The binder, an antibody Fv, covers a patch of strands and loops on CMRF35-like molecule 2 from Carassius, where exposed hydrophobic side chains lie beside acidic ones.

Target sequence: MPPVIGREGDSVQIQCPYDEKHSTGMCLRSGTCLSKEVKYLCKGKCFTEDAQIIIQSDKGNVKNPKISVKDDTELSLFTVTMTELRAEDAGKYWCAVKDVFNLHIELMIIRKDDSSF

Starting Fv: VH: EVQLQESGPSLVKPSQTLSLTCSVTGDSITSRRWSWIRKFPGNKLEYMGYINSAGDTNYHPSLKSRISITRDTSKNQYYLQLNSVTTEDTATYYCASGPGSVWGAGTTVTVSS VL: DIVLTQSPATLSVTPGDSVSLSCRASQSIIFFLHWYQQKSHESPRLLIKYMKFLQSGIPSRFSGSGSGTDFTLSINSVETEDFGMYFCQQMQSNAWTFGGGTKLEIK

Computed backbone of the complex, before any changes:
Amino acid sequence: MPPVIGREGDSVQIQCPYDEKHSTGMCLRSGTCLSKEVKYLCKGKCFTEDAQIIIQSDKGNVKNPKISVKDDTELSLFTVTMTELRAEDAGKYWCAVKDVFNLHIELMIIRKDDSSF
Amino acid sequence: EVQLQESGPSLVKPSQTLSLTCSVTGDSITSRRWSWIRKFPGNKLEYMGYINSAGDTNYHPSLKSRISITRDTSKNQYYLQLNSVTTEDTATYYCASGPGSVWGAGTTVTVSS
Amino acid sequence: DIVLTQSPATLSVTPGDSVSLSCRASQSIIFFLHWYQQKSHESPRLLIKYMKFLQSGIPSRFSGSGSGTDFTLSINSVETEDFGMYFCQQMQSNAWTFGGGTKLEIK
């Protein structure tokens, strides 16, 4: 998979497609459908001791205003937006649905050029 | 189970407006994106556009000046209008959910004088 | 615009053969590619979402691979019911463009 590339100070979107067989909701008899499975973006493989959960699809970005998530369940795609990128944001990220699906993504950060252009 | 059925004329004259109806059963017209896709002679598919759950439309840029997709939530139907047709618009027209998760049976429209 | 080029245009095979169908994009679409099948006298059917997610009811002999600009649909041991047209569709832009198709036919 090609890396996702962001520039220091800019924003990037990490797009995580998922298999809808692992992201099922439940519908009530009234026709109202209940929650979809929780999706995660982790720095490090999700659900291991090395991993940091960056965001969850059901909790949003309350703790970190630089990070937000949108889950498009019709397209089976959740998107994490990270703003104000820093060099330390670089690394390997995993998209996960519960503990049954993990997709890894490399985020590379291009440092801000100095004025010597 | 979602089912889609196209209806409309099979013959349209050049310069007229092609109008098609898609009847949807098994889901609400406001629950997802609903698309029109056509297949030309020679087996080429063209995505034409969709209408989303909020009623907003997205059209292929090559058709934007001629296309209109609308809906009637009380009838659970959505519609295609394609203005100023030419013989190049002869195709089988499909309604579909989203990008193509479920497809109608298709209806063949010939543009001919 | 993103152009999808499918090759070959026609592929003639005997049932039991394993085949690969190519879809190439004019610019990177990462993994945002769907595959469809259309048999004679039927509507298209979604086979694979996002390069590799096999849809419910699709036989496991179908699989997808690739990334960036080069994508492959593989059919392990073609069955007589598999003959027909195969289309790729890009999902990177909201234009949802289709490729020109590959006809899989009996030799």

All structures and binding effects here are model predictions, not experimental findings. Binder residues are labelled HC (heavy chain) or LC (light chain) and numbered sequentially along each chain, not by an antibody scheme; unlabelled residues are the target's. Each mutant is built on and compared with the reference, the best design so far.

The first mutant combines HC R32->E with LC K49->Y, LC Y50->V and LC F53->L. The original residues respectively rest against E74, pair with E20, cover P17, L75 and S76, and lie across P17, Y18, D19 and F101. According to the prediction, it binds far worse than the reference. No reliable pose emerges. Placing an acid near E74, removing a salt bridge and shrinking two aromatics could each contribute.

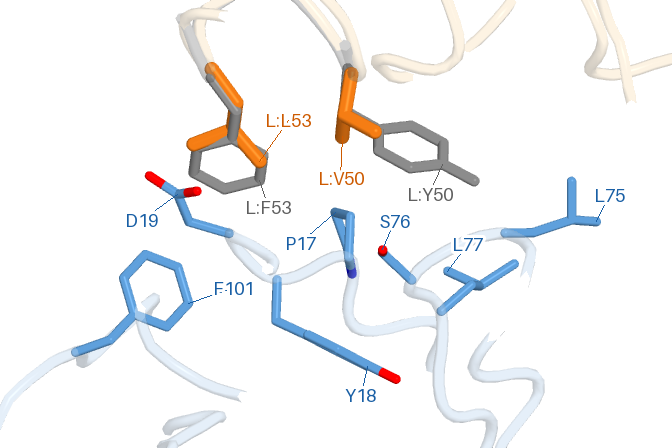
LC Y50->V and LC F53->L, overlaid on the reference pose near P17, L75 and F101, with old side chains gray, new ones orange and target residues blue. Throughout, dashed lines are the polar contacts of just the one model drawn; only those that persist from model to model count as bonds in the text.

HC R33->S replaces a CDR-H1 arginine that forms salt bridges with D72 and E74, and LC F53->L again replaces the ring over P17 and F101. Versus the reference, predicted binding is much weaker. The model cannot place this mutant with confidence. Serine lacks arginine's reach and charge, and leucine offers no flat face, so either edit may be responsible.

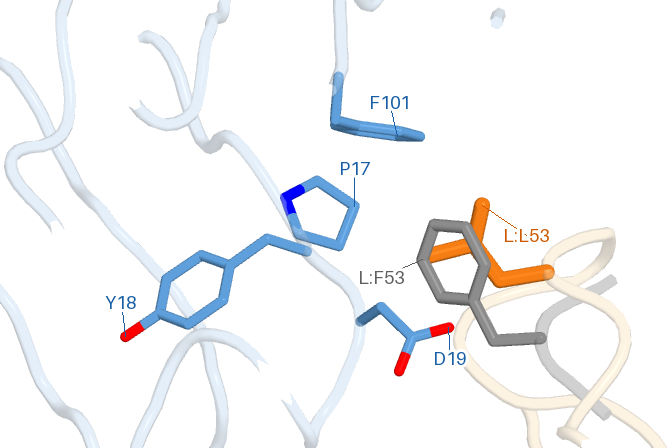
LC F53->L beside P17, Y18, D19 and F101.

Next come HC S53->R in CDR-H2, where serine makes no lasting contact, and HC G98->L and HC P99->S in CDR-H3, where glycine grazes E74 and proline packs against L75. In silico, these edits should raise affinity. HC R53 forms a salt bridge with E74, and HC L98 takes over the packing on L75 while HC S99 only brushes it. Complementary charge and hydrophobic cover plausibly both help. This mutant becomes the reference.

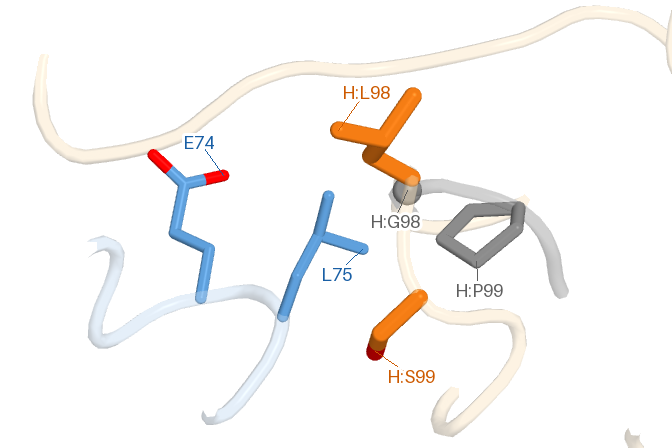
HC G98->L and HC P99->S beside E74 and L75.

HC R32->H and HC R33->H change both CDR-H1 arginines at E74, while LC F31->Y changes a ring lying on M1, Q15 and P17. Against the target, this form is predicted to perform worse than the reference. HC H33 hydrogen-bonds to D72 and E74 but forms no salt bridges, and LC Y31 bonds to the Q15 backbone. Losing both positive charges together may be the cost, though no edit is isolated.

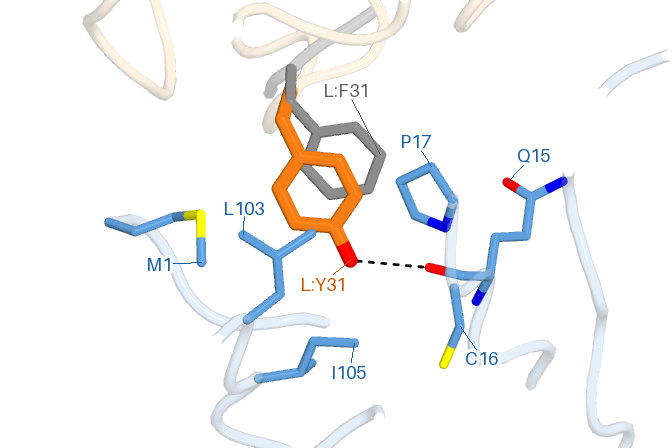
LC F31->Y with M1, Q15, P17 and L103.

HC L98->F alters the leucine on L75. It comes with HC S31->N, at a residue skimming E74, and HC N58->T and LC Q92->Y, at residues without stable contacts. The mutant looks like a worse binder than the reference in the model. HC F98 still packs on L75, and LC K49 loses a hydrogen bond it makes to S76 in the reference. The ring may fit less well than leucine, but the contacts say little.

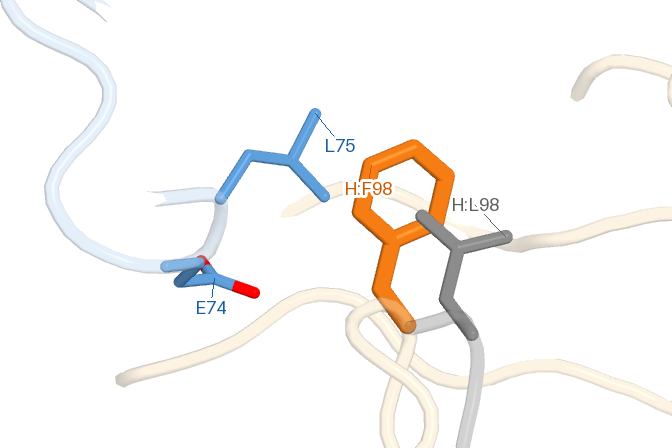
HC L98->F beside E74 and L75.

HC R33->F and HC R53->L replace the arginines paired with the D72/E74 acids. HC S99->V changes a marginal contact, and LC Y50->T replaces the CDR-L2 tyrosine that hydrogen-bonds to the L75 backbone. In predicted standing, this set falls far below the reference. It has no dependable pose, probably because hydrophobic side chains cannot satisfy the acids and threonine cannot span the tyrosine's site.

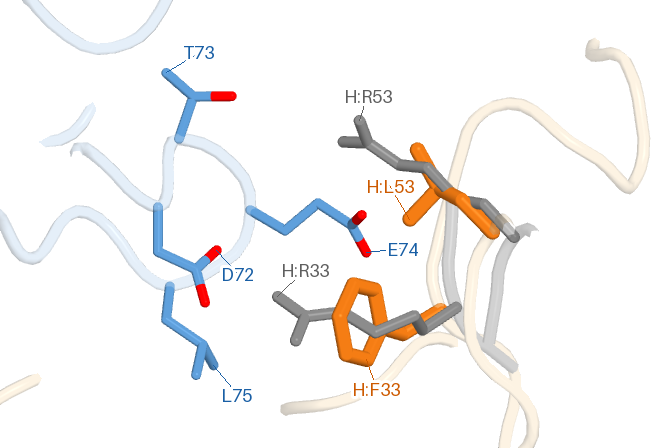
HC R33->F and HC R53->L near D72 and E74, overlaid on the reference pose.

The edits HC R32->N, LC F32->S and LC Q55->K affect residues that respectively pack on E74, cover Q15 and L77, and just reach E20. The prediction has this mutant binding about as well as the reference, which stays. HC N32 hydrogen-bonds to the target's S30 and T32, and LC K55 pairs with E20. However, LC S32 loses contact and HC R33 loosens on E74, so gains and losses may cancel.

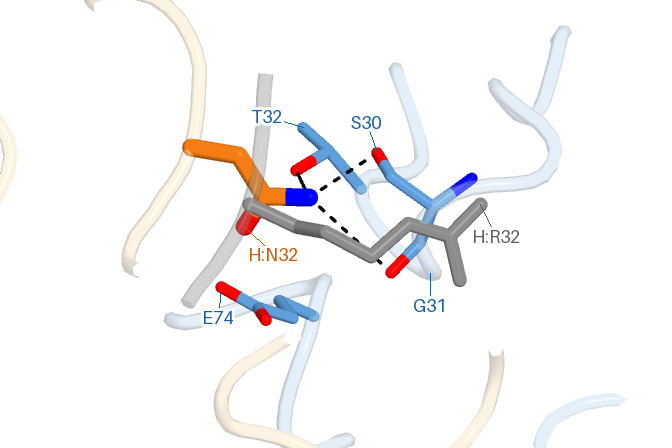
HC R32->N with the target's S30, T32 and E74.

LC F31->I and LC F32->R replace neighbouring CDR-L1 rings, the first on M1, Q15 and P17, the second on Q15 and L77. Versus the reference, the pair is expected to bind worse. LC I31 keeps the same partners, but LC R32 hardly reaches the target, and LC K49 and LC Y50 lose S76. A charged side chain probably suits the surface at L77 poorly.

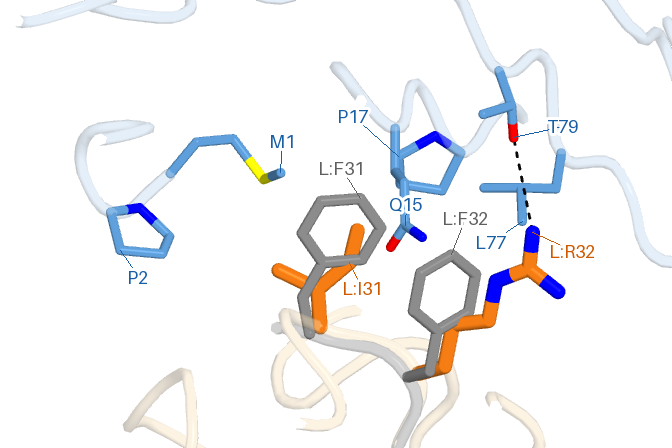
LC F31->I and LC F32->R near M1, Q15, P17 and L77, with the old binder overlaid on the new pose.

HC L98->G and HC S99->P restore the original CDR-H3 beside L75. They come with HC R32->K, at the E74 contact, and LC N94->S, at a residue with no steady partner. In silico, affinity should drop sharply. HC K32 still packs on E74 and HC P99 returns to L75, but HC G98 has no stable contact. Proline apparently does not make up for the leucine, although the other edits may contribute.

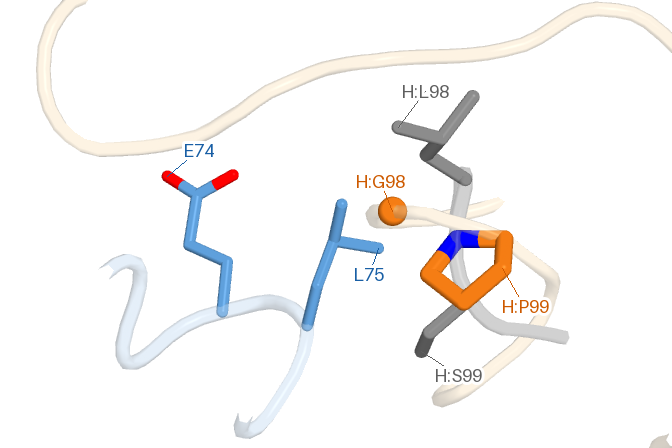
HC L98->G and HC S99->P beside E74 and L75.

HC L98->G, at the L75 contact, is now paired with LC K49->R, at a framework lysine hydrogen-bonded to S76. This form performs worse than the reference in the prediction. The pose shifts: LC R49 reaches E20 and the Y18 backbone, while HC G98 scarcely meets L75. The result again suggests that L75 benefits from a side chain at HC 98.

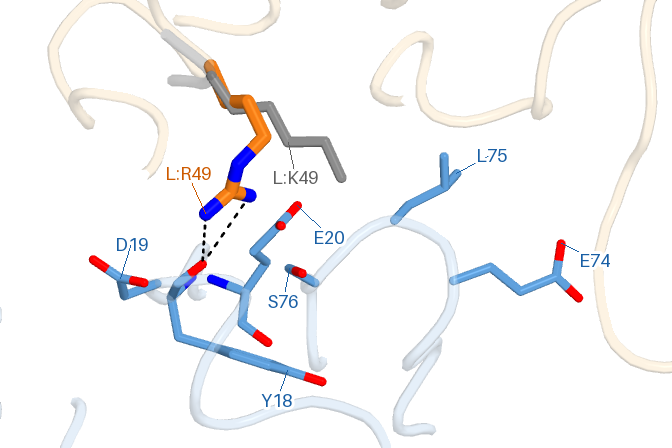
LC K49->R with Y18, E20 and S76.

HC R33->L changes the partner of D72 and E74, while HC L98->A and LC Y50->W change two residues packed on L75. Computationally, the mutant looks like a far worse binder than the reference. No trustworthy pose is found. Lost salt bridges, thinner cover on L75 and a bulkier ring without tyrosine's hydroxyl are all possible causes.

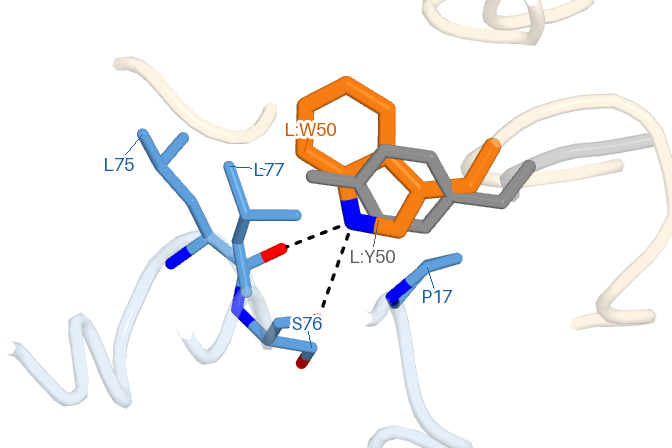
LC Y50->W with P17, L75, S76 and L77.

HC S31->N and HC R32->H alter residues bordering E74. They join LC F31->Y, on M1, Q15 and P17, and LC F32->M, on Q15 and L77. This set is predicted to outperform the reference and replaces it. LC Y31 packs on M1 and L103 and hydrogen-bonds to the H104 backbone, LC M32 keeps L77 covered, and LC S28 meets P2. The HC positions make little contact, so the gain probably comes from CDR-L1. The tyrosine also appeared in a weaker mutant, so context matters.

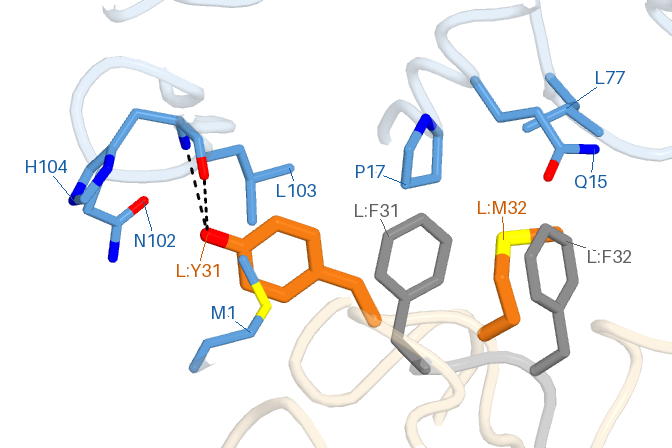
LC F31->Y and LC F32->M with M1, L77, L103 and H104.

LC I30->N changes a residue packed on M1, while LC Y31->S and LC Y50->G replace the tyrosines bonded to the H104 and L75 backbones. According to the prediction, binding is far poorer than the reference's. The pose is too uncertain to read. Such small side chains presumably give up both the rings' packing and their hydrogen bonds.

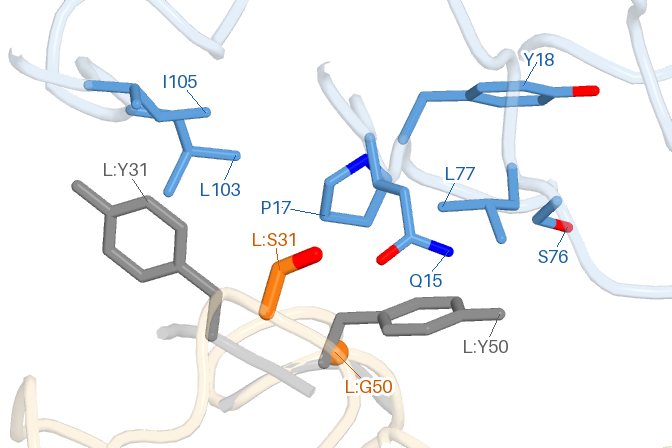
LC Y31->S and LC Y50->G near P17, S76 and L103, overlaid on the reference pose.

LC I30->Q edits the same M1 contact, alongside HC N52->D at a position without a steady partner. Versus the reference, the mutant is modelled to bind better, and both edits are carried forward. LC Q30 retains M1, adds V4 and hydrogen-bonds to the P2 backbone, while LC W96 packs on L75. Glutamine's length and amide seem well suited to the target's N-terminus, though an indirect effect of HC D52, still out of contact, remains possible.

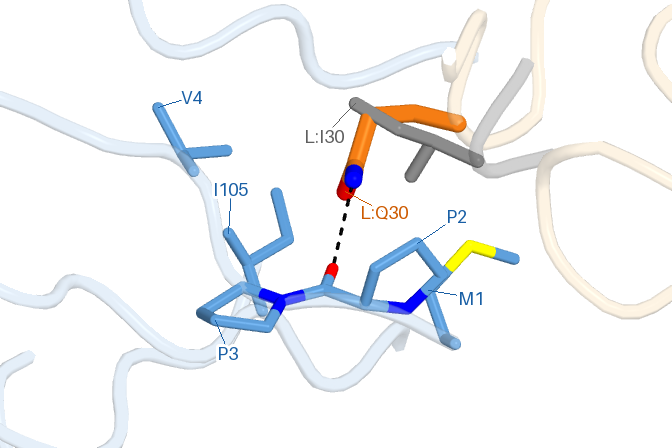
LC I30->Q with M1, P2 and V4.

HC R33->H revisits the partner of D72 and E74, with LC S28->A at the P2 contact and LC N94->S at a non-contacting position. In silico, affinity should stay about the same, so the reference is kept. HC H33 hydrogen-bonds to both acidic residues, HC H32 packs on E74, and LC A28 still meets P2. With HC R53 present, hydrogen bonding at HC 33 may be enough, although the same histidine featured in an earlier loss.

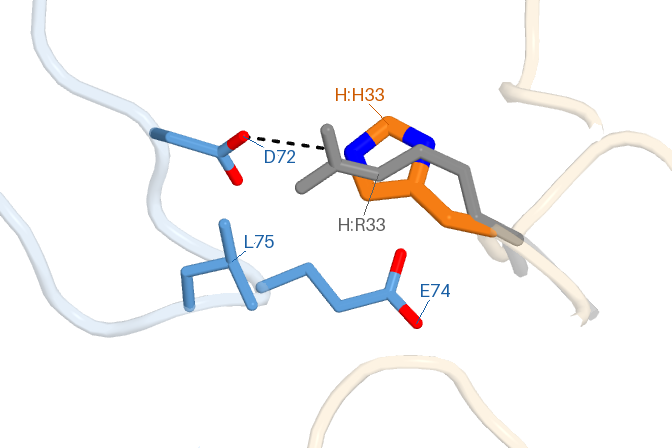
HC R33->H with D72, E74 and L75.

HC S101->Y replaces a serine hydrogen-bonded to the target's T32, and LC S28->F one packed on P2. LC K49->R and LC Q55->K change the residues that pair with and graze E20. This form is expected to perform worse than the reference. LC K55 takes over the E20 salt bridge, LC R49 turns to the E74–S76 stretch, and LC F28 stays on P2. The hydrogen bonds to T32 from HC 101 and to P2 from LC Q30 disappear, which may outweigh the new contacts.

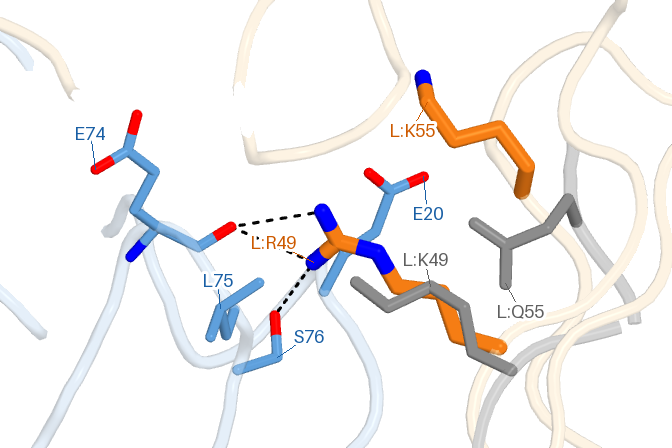
LC K49->R and LC Q55->K with E20, E74, L75 and S76.

The best design overall is the mutant that introduces HC N52->D and LC I30->Q. It also carries HC S31->N, HC R32->H, HC S53->R, HC G98->L, HC P99->S, LC F31->Y and LC F32->M. It is predicted to bind far better than the starting Fv, with a confidently modelled interface.

Final sequence: VH: EVQLQESGPSLVKPSQTLSLTCSVTGDSITNHRWSWIRKFPGNKLEYMGYIDRAGDTNYHPSLKSRISITRDTSKNQYYLQLNSVTTEDTATYYCASLSGSVWGAGTTVTVSS VL: DIVLTQSPATLSVTPGDSVSLSCRASQSIQYMLHWYQQKSHESPRLLIKYMKFLQSGIPSRFSGSGSGTDFTLSINSVETEDFGMYFCQQMQSNAWTFGGGTKLEIK

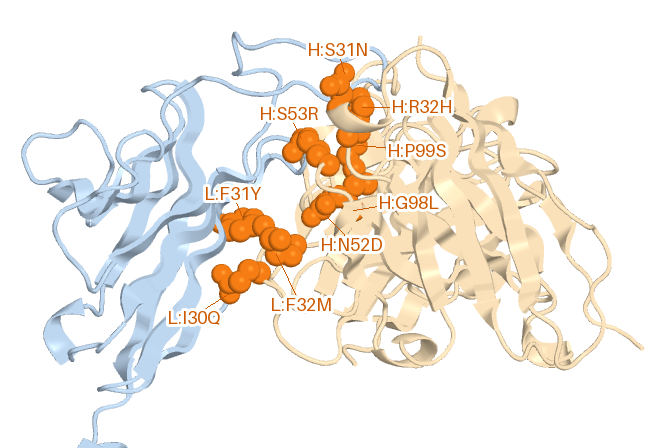
The final complex, with the target pale blue, the binder pale orange and side chains changed from the start as orange spheres.

At the acidic D72/E74 loop, the predictions favor arginines at HC 33 and HC 53, with histidine sometimes tolerated at HC 33. Next door, L75 wants hydrophobic cover from HC L98, LC Y50 and LC W96. LC F53 supplies a ring over P17 and F101, and LC K49 a positive charge for E20. CDR-L1 does best with side chains that both pack and hydrogen-bond to target backbone, LC Q30 to P2 and LC Y31 to H104, with nonpolar LC M32 on L77. Small hydroxyls at HC 99 and HC 101 reach the target's T32.

The predictions argue against serine or hydrophobic residues at HC 33, replacing LC Y50, shrinking LC F53 or HC L98, and arginine at LC 32 or LC 49. Every mutant combines several edits, so these preferences are inferred from combinations.